Minibinder substitutions against the bacterial addiction module toxin RelE

Target RelE sequence: MRVIALSTLKACWENNQALMDAREPALAWYRHVQKANWSTPADVKRDFRNASILRDGRVVFNIAGNKYRLVVWINYAYRVVYIRFIGTHAQYDAIDAQTI

Starting binder sequence: GKKKKKDEDEDEEFSPASKAALIKAFLNYDAKNSALFERLFNLMPKVYGPDIVRKFLEKIDGEELDSKEFFSLFFEFVKSL

Modelled complex:
Amino acid sequence: MRVIALSTLKACWENNQALMDAREPALAWYRHVQKANWSTPADVKRDFRNASILRDGRVVFNIAGNKYRLVVWINYAYRVVYIRFIGTHAQYDAIDAQTI
Amino acid sequence: GKKKKKDEDEDEEFSPASKAALIKAFLNYDAKNSALFERLFNLMPKVYGPDIVRKFLEKIDGEELDSKEFFSLFFEFVKSL
Repeated sequence: MRVIALSTLKACWENNQALMDAREPALAWYRHVQKANWSTPADVKRDFRNASILRDGRVVFNIAGNKYRLVVWINYAYRVVYIRFIGTHAQYDAIDAQTI
Repeated sequence: GKKKKKDEDEDEEFSPASKAALIKAFLNYDAKNSALFERLFNLMPKVYGPDIVRKFLEKIDGEELDSKEFFSLFFEFVKSL
């Protein structure tokens, strides 16, 4: 998949040192997804069983166990993954993953 | 009778109105308002067709781009056509 963008992930811990433990798990997710060839939401769930499949190409991943949430938009036809949000579970509770 | 909107509901890849909508969406693109990425991306194949979008994606294969860089390169690509 084409992931847009690595800079969005990096901003999570570069702008807040308290979130530095997100770095390695988020980069591992990024490297995996770059090599993945997802055609359907079922493919996503096969790779990430705890992922939440929402409507309209939205998917929520868990990063570093339950500490972080990563919200993306996926266009399967063009193999694009757009990163909408990454943050703590508390920050995630303050947004709507379907509409952000 | 029905409106003639059906004649314009077809893939208007070369319509001036569709291209204008895409350019306006790009000029107003703000990475802070990330809801625009989905809309702008989905306009690309409507304006230029799926084959042009796929050729672009092949051309930039292996490049690490943020969303603004991605759209900037797309507009340079289609301008050169």

All structures and outcomes here come from computed predictions of the interface, and no affinity has been measured.

Step 1. The starting binder, the first template, receives F37Y, E38D and F70G. Computed binding goes down sharply, with no reliable pose. In the template, F37 lies against target I4, W73, V80 and Y82, E38 forms a salt bridge with target R58, and F70 touches target R2 and I4. An added hydroxyl, a shorter acid and a missing ring could each disturb these contacts.

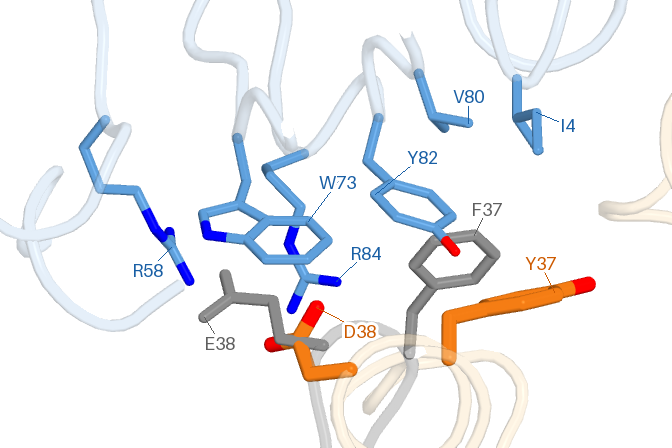
F37Y and E38D near target I4, R58, W73, V80, Y82 and R84, with old side chains gray, new ones orange and target residues blue. The close-ups each come from a single predicted structure, whose polar contacts are dashed; only those that persist from model to model count as bonds in the text.

Step 2. With E38W, L65Y and F70M, the modelled interaction gets much weaker and no placement is dependable. Tryptophan in helix 3 cannot keep the salt bridge to target R58. The other substitutions alter side chains beside target I4, so the cause remains open.

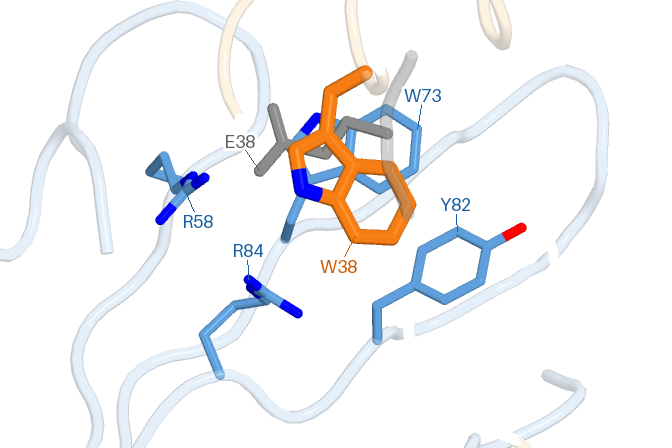
E38W with target R58, W73, Y82 and R84.

Step 3. A35S, F37N and E38N send computed binding far down, leaving the pose uncertain. Binder A35 has no steady contact to lose. The likelier costs are a small polar amide at 37, facing the target's hydrophobic strand residues, and the missing charge at 38.

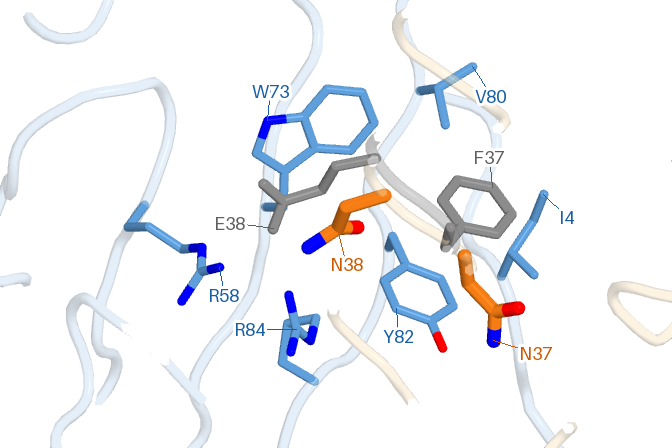
E38N and F37N, overlaid on the earlier pose, near target I4, R58, W73 and Y82.

Step 4. E38L, L57Y and D66F greatly weaken the modelled interaction, and no credible complex emerges. Binder L57, in helix 4, rests on target Y78 and hydrogen-bonds through its backbone to target R2. Tyrosine may crowd that spot, but the acid at 38 also goes, and a ring enters the loop grazing target I4, A5 and S7.

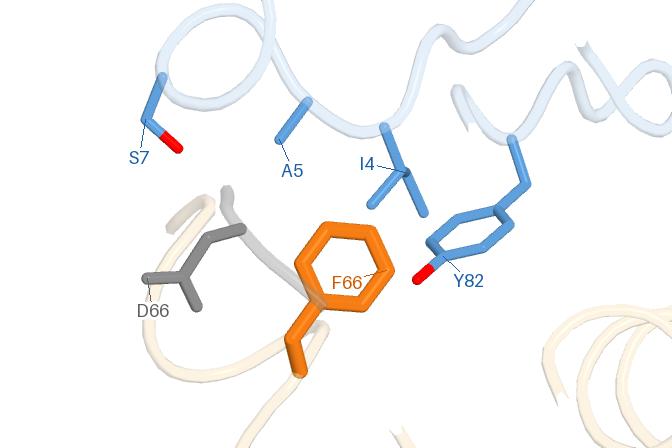
D66F, overlaid on the earlier pose, with target I4, A5, S7 and Y82.

Step 5. Under E38M, G62E and E64M, computed binding drops steeply and the binder has no settled position. Methionines can reproduce neither the salt bridge from E38 to target R58 nor the hydrogen bond from E64 to target Y30. Replacing glycine may also restrict the binder's loop.

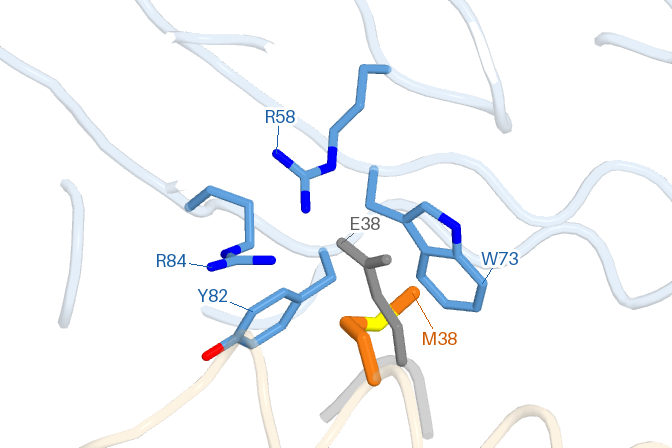
E38M, overlaid on the earlier pose, with target R58, W73, Y82 and R84.

Step 6. E38L, F41L and V53L make the modelled interaction far weaker, without a trustworthy pose. Binder F41 spans target W73, Y78 and V80, and V53 also meets that Y78. Leucines keep these positions hydrophobic, so shape may matter, though the lost salt bridge at 38 confounds that reading.

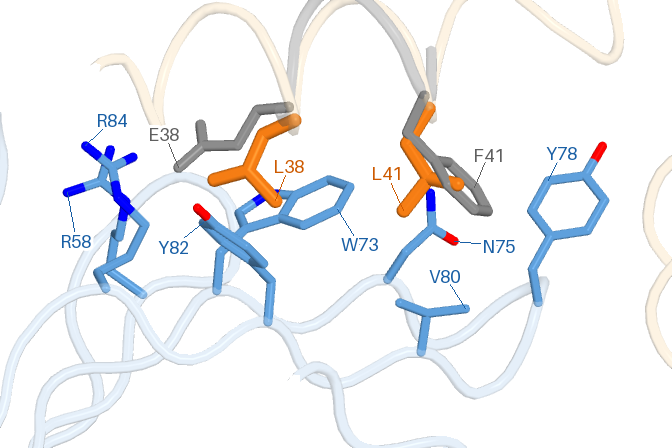
F41L and E38L, overlaid on the earlier pose, near target R58, W73, Y78 and V80.

Step 7. After Y29I, R54Q and D66Q, computed binding goes down a long way and docking is unreliable. Binder R54 lies against target Y78, where glutamine would offer less reach and no charge. The two loop residues only brush the target, so the old contacts explain little of so large a loss.

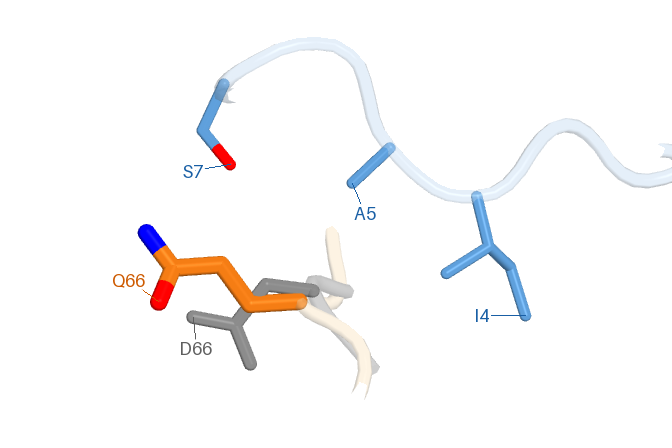
D66Q, overlaid on the earlier pose, with target I4, A5 and S7.

Step 8. With E13V, E38P and I60T, computed binding goes up, and this variant becomes the template. P38 gives up the salt bridge to target R58 but sits against target W73 and Y82, so that bridge is dispensable here. T60 keeps the backbone hydrogen bond to target R2 and adds another, which suits a hydroxyl beside arginine. Binder S34 gains a backbone hydrogen bond to target Y82, while V13 makes no steady contact. Either P38 or T60, or both, could account for the gain.

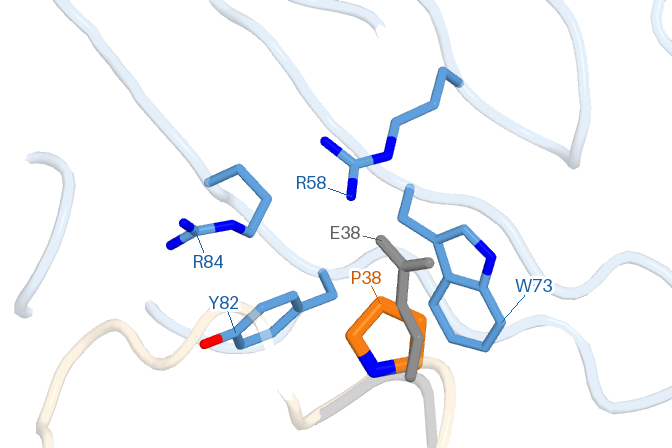
E38P with target R58, W73, Y82 and R84.

Step 9. Y29F, A31P and S34G weaken the modelled interaction. Their own contacts hardly change: F29 still grazes target Y82, G34 keeps the backbone bond to it, and P31 stays clear. Binder D61 loses a salt bridge to target R2, but the contacts offer no firm explanation.

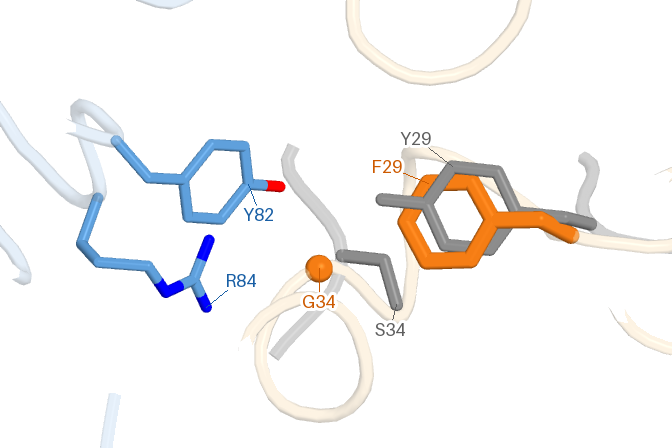
S34G and Y29F with target Y82 and R84.

Step 10. Y29N, P38M and D66Y bring computed binding down heavily, with no convincing pose. A long, flexible methionine may fit target W73 and Y82 less well than the compact proline ring, although the two loop substitutions could also contribute.

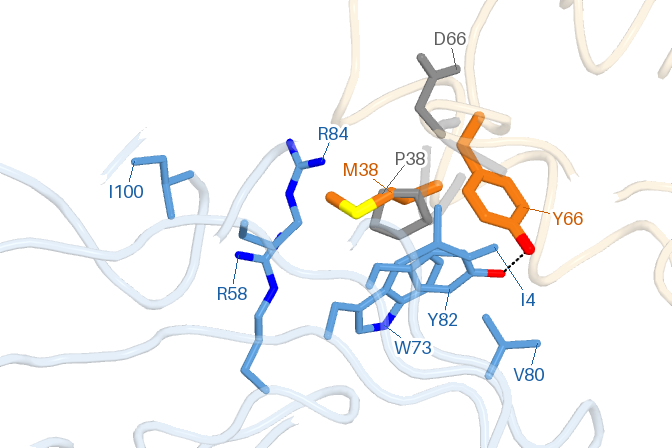
P38M and D66Y, with target residues including I4, W73 and Y82.

Step 11. The modelled interaction gets much weaker with Y29M, P38V and S67F, and the placement is doubtful. Valine is small but lacks proline's backbone constraint. Binder S67, in helix 5, only skims target I4 and Y82, where phenylalanine may not have room.

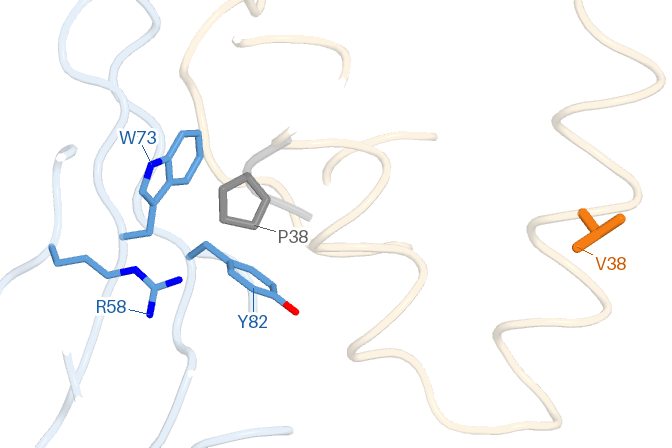
P38V, overlaid on the earlier pose, with target R58, W73 and Y82.

Step 12. P38F, T60V and F70Y cause a large fall in computed binding, and no pose is reliable. Valine resembles threonine in shape but has no hydroxyl to offer target R2. Meanwhile, position 38 grows beside target W73, and the ring touching target I4 becomes more polar.

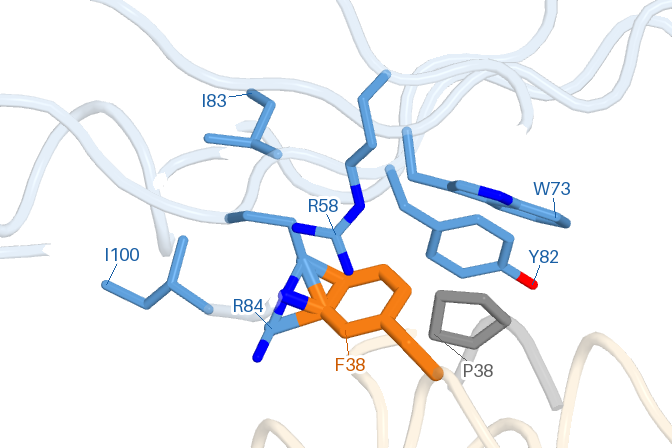
P38F with target residues including R58, W73, Y82 and R84.

Step 13. With R54I, D61S and E64V, the modelled interaction weakens greatly. The binder shifts, taking position 54 from target Y78 to target W73, Y82 and R84. S61 loses the salt bridge to target R2, and V64 the hydrogen bonds to target Y30 and Q34. These polar contacts may help hold the orientation.

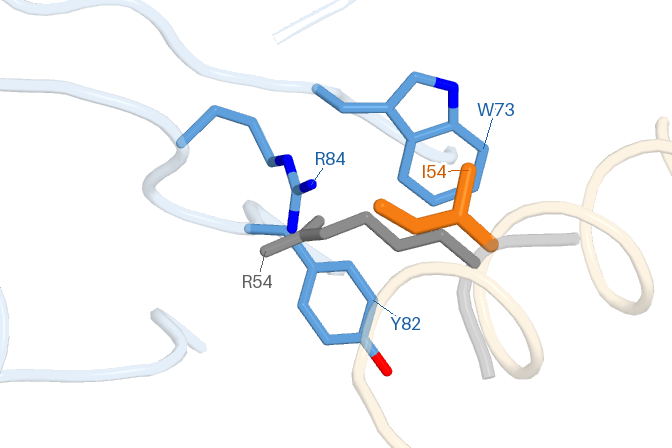
R54I, with the old binder overlaid on the new pose, beside target W73, Y82 and R84.

Step 14. Y29F, D61S and D66H push computed binding far down. In a shifted pose, H66 touches target A5 and hydrogen-bonds to target T8, and binder L65 reaches target I4 and Y82. However, binder F37 leaves that I4, P38 leaves that Y82, and S61 loses the salt bridge to target R2. New loop contacts apparently cannot make up for these losses.

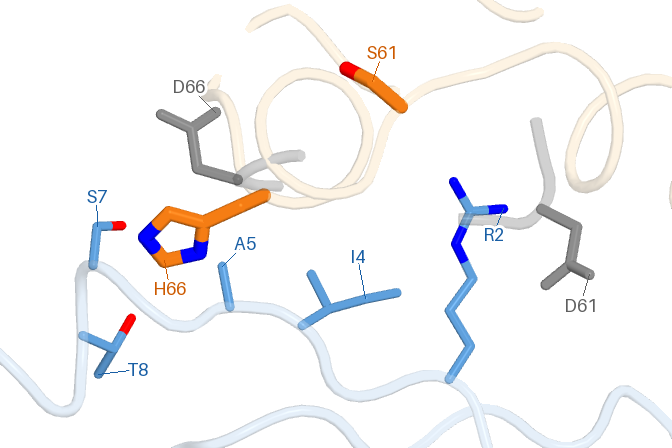
D66H and D61S with target R2, I4, A5, S7 and T8.

Step 15. P38L, N42Q and L57D leave the modelled interaction far weaker and the pose unresolved. Binder N42 touches target W73 and hydrogen-bonds to target N75, a geometry the longer glutamine may miss. Aspartate at 57 would put a charge against target Y78 and V80, while P38 is also lost.

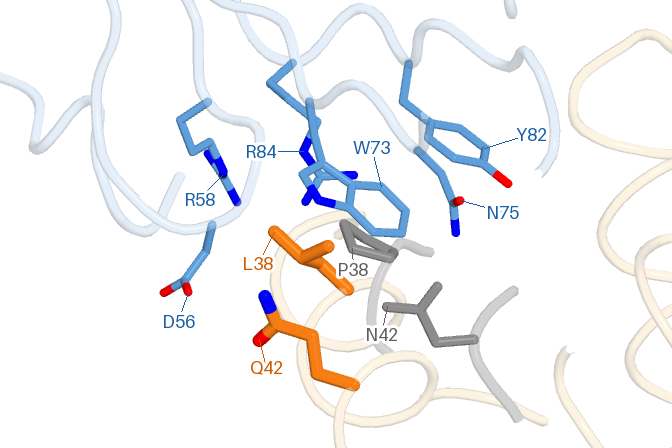
P38L and N42Q near target R58, W73, N75 and Y82.

Step 16. A31P, N33D and P45A strengthen the modelled interaction, and all three pass into the template. P31 grazes target Y82, and D33 drops the hydrogen bonds N33 made to target R84. Binder S34 now lies against that arginine but loses its bond to target Y82. A45 keeps contact with target Y78, which binder P50 also reaches; alanine may suit helix 3 better here. Binder D61 loses its salt bridge to target R2, as in step 9, which also contains A31P, so neither change alone sets the direction.

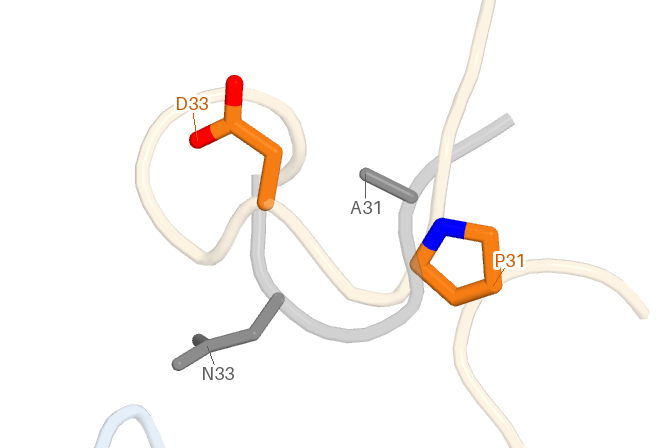
N33D and A31P, with the old binder overlaid on the new pose and no target residue close enough to draw.

Step 17. Computed binding goes down with E10L, A21I and S72A. None of these positions steadily touches the target, before or after. Yet binder P38 loses target Y82, and E64 loses its hydrogen bond to target Q34, suggesting an indirect effect through the binder's fold.

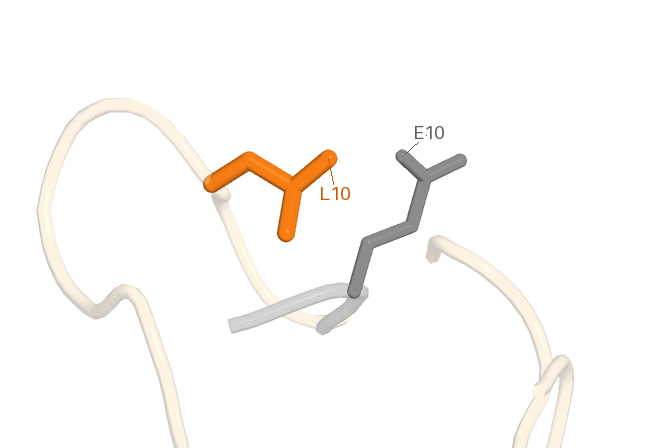
E10L, with the old binder overlaid on the new pose and no target residue close enough to draw.

Step 18. P50L, V53I and L57A, all in helix 4, make the modelled interaction much weaker. L50 and I53 still meet target Y78, but A57 loses Y78 and V80 and only grazes target R2. Binder R54 loses target Y78 and its hydrogen bond to the target A77 backbone, and P38 leaves target Y82. New contacts from binder E63 and F70 to target R2 do not compensate. A gap left by alanine is a plausible cause.

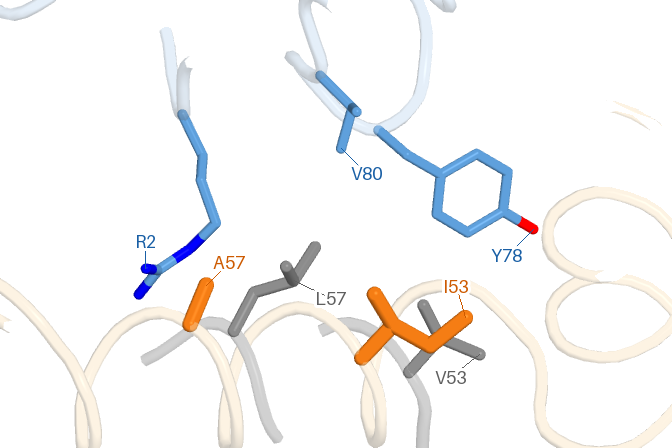
L57A and V53I with target R2, Y78 and V80.

Step 19. Y29M, A35Q and L65M lower computed binding. Q35 gains contact with target R84 and I100, but M29 drifts from target Y82, M65 remains only lightly engaged, and binder F70 loses target I4. The added contact at the edge may be worth less than the hydrophobic one lost.

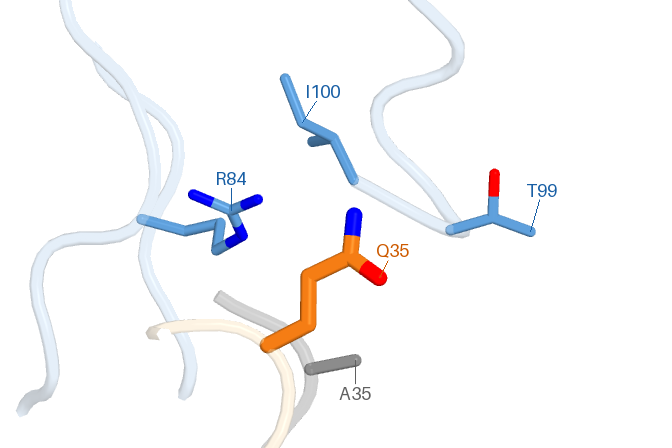
A35Q with target R84, T99 and I100.

The best design is the step 16 template, carrying E13V, A31P, N33D, E38P, P45A and I60T. Its computed binding is far above that of the start, and its interface is predicted with confidence.

Final binder sequence: GKKKKKDEDEDEVFSPASKAALIKAFLNYDPKDSALFPRLFNLMAKVYGPDIVRKFLEKTDGEELDSKEFFSLFFEFVKSL

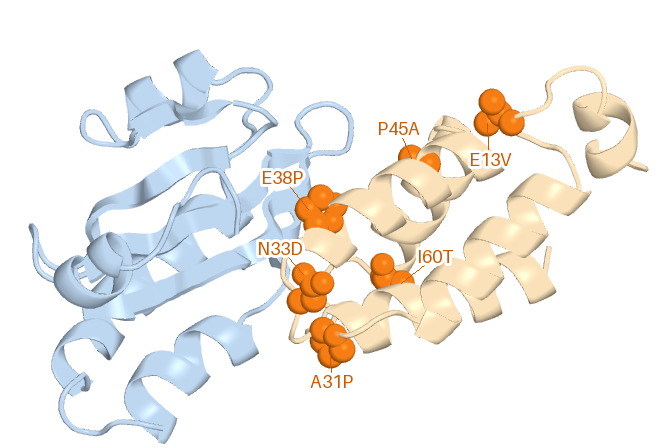
The final complex, with the target pale blue, the binder pale orange and side chains that differ from the start as orange spheres.

The predictions favor hydrophobic coverage of target I4, W73, V80 and Y82, supplied by aromatic binder residues F37, F41 and F70 and a compact proline at 38. Around target Y78, they favor binder F41, A45, P50, V53, R54 and a full-sized leucine at 57. Polar partners border this surface: binder T60 for target R2, N42 for target N75, R54 for the target A77 backbone, E64 for target Y30 and Q34, and the S34 backbone for target R84. The salt bridges to target R58 and R2 appear expendable.

The predictions disfavor small or polar replacements at binder 37 and 57, bulky residues at 38 and 66, removing the hydrogen-bonding groups at 60 and 64, and trading central contacts for peripheral ones. Every step combines three substitutions, so these preferences for individual positions remain inferences.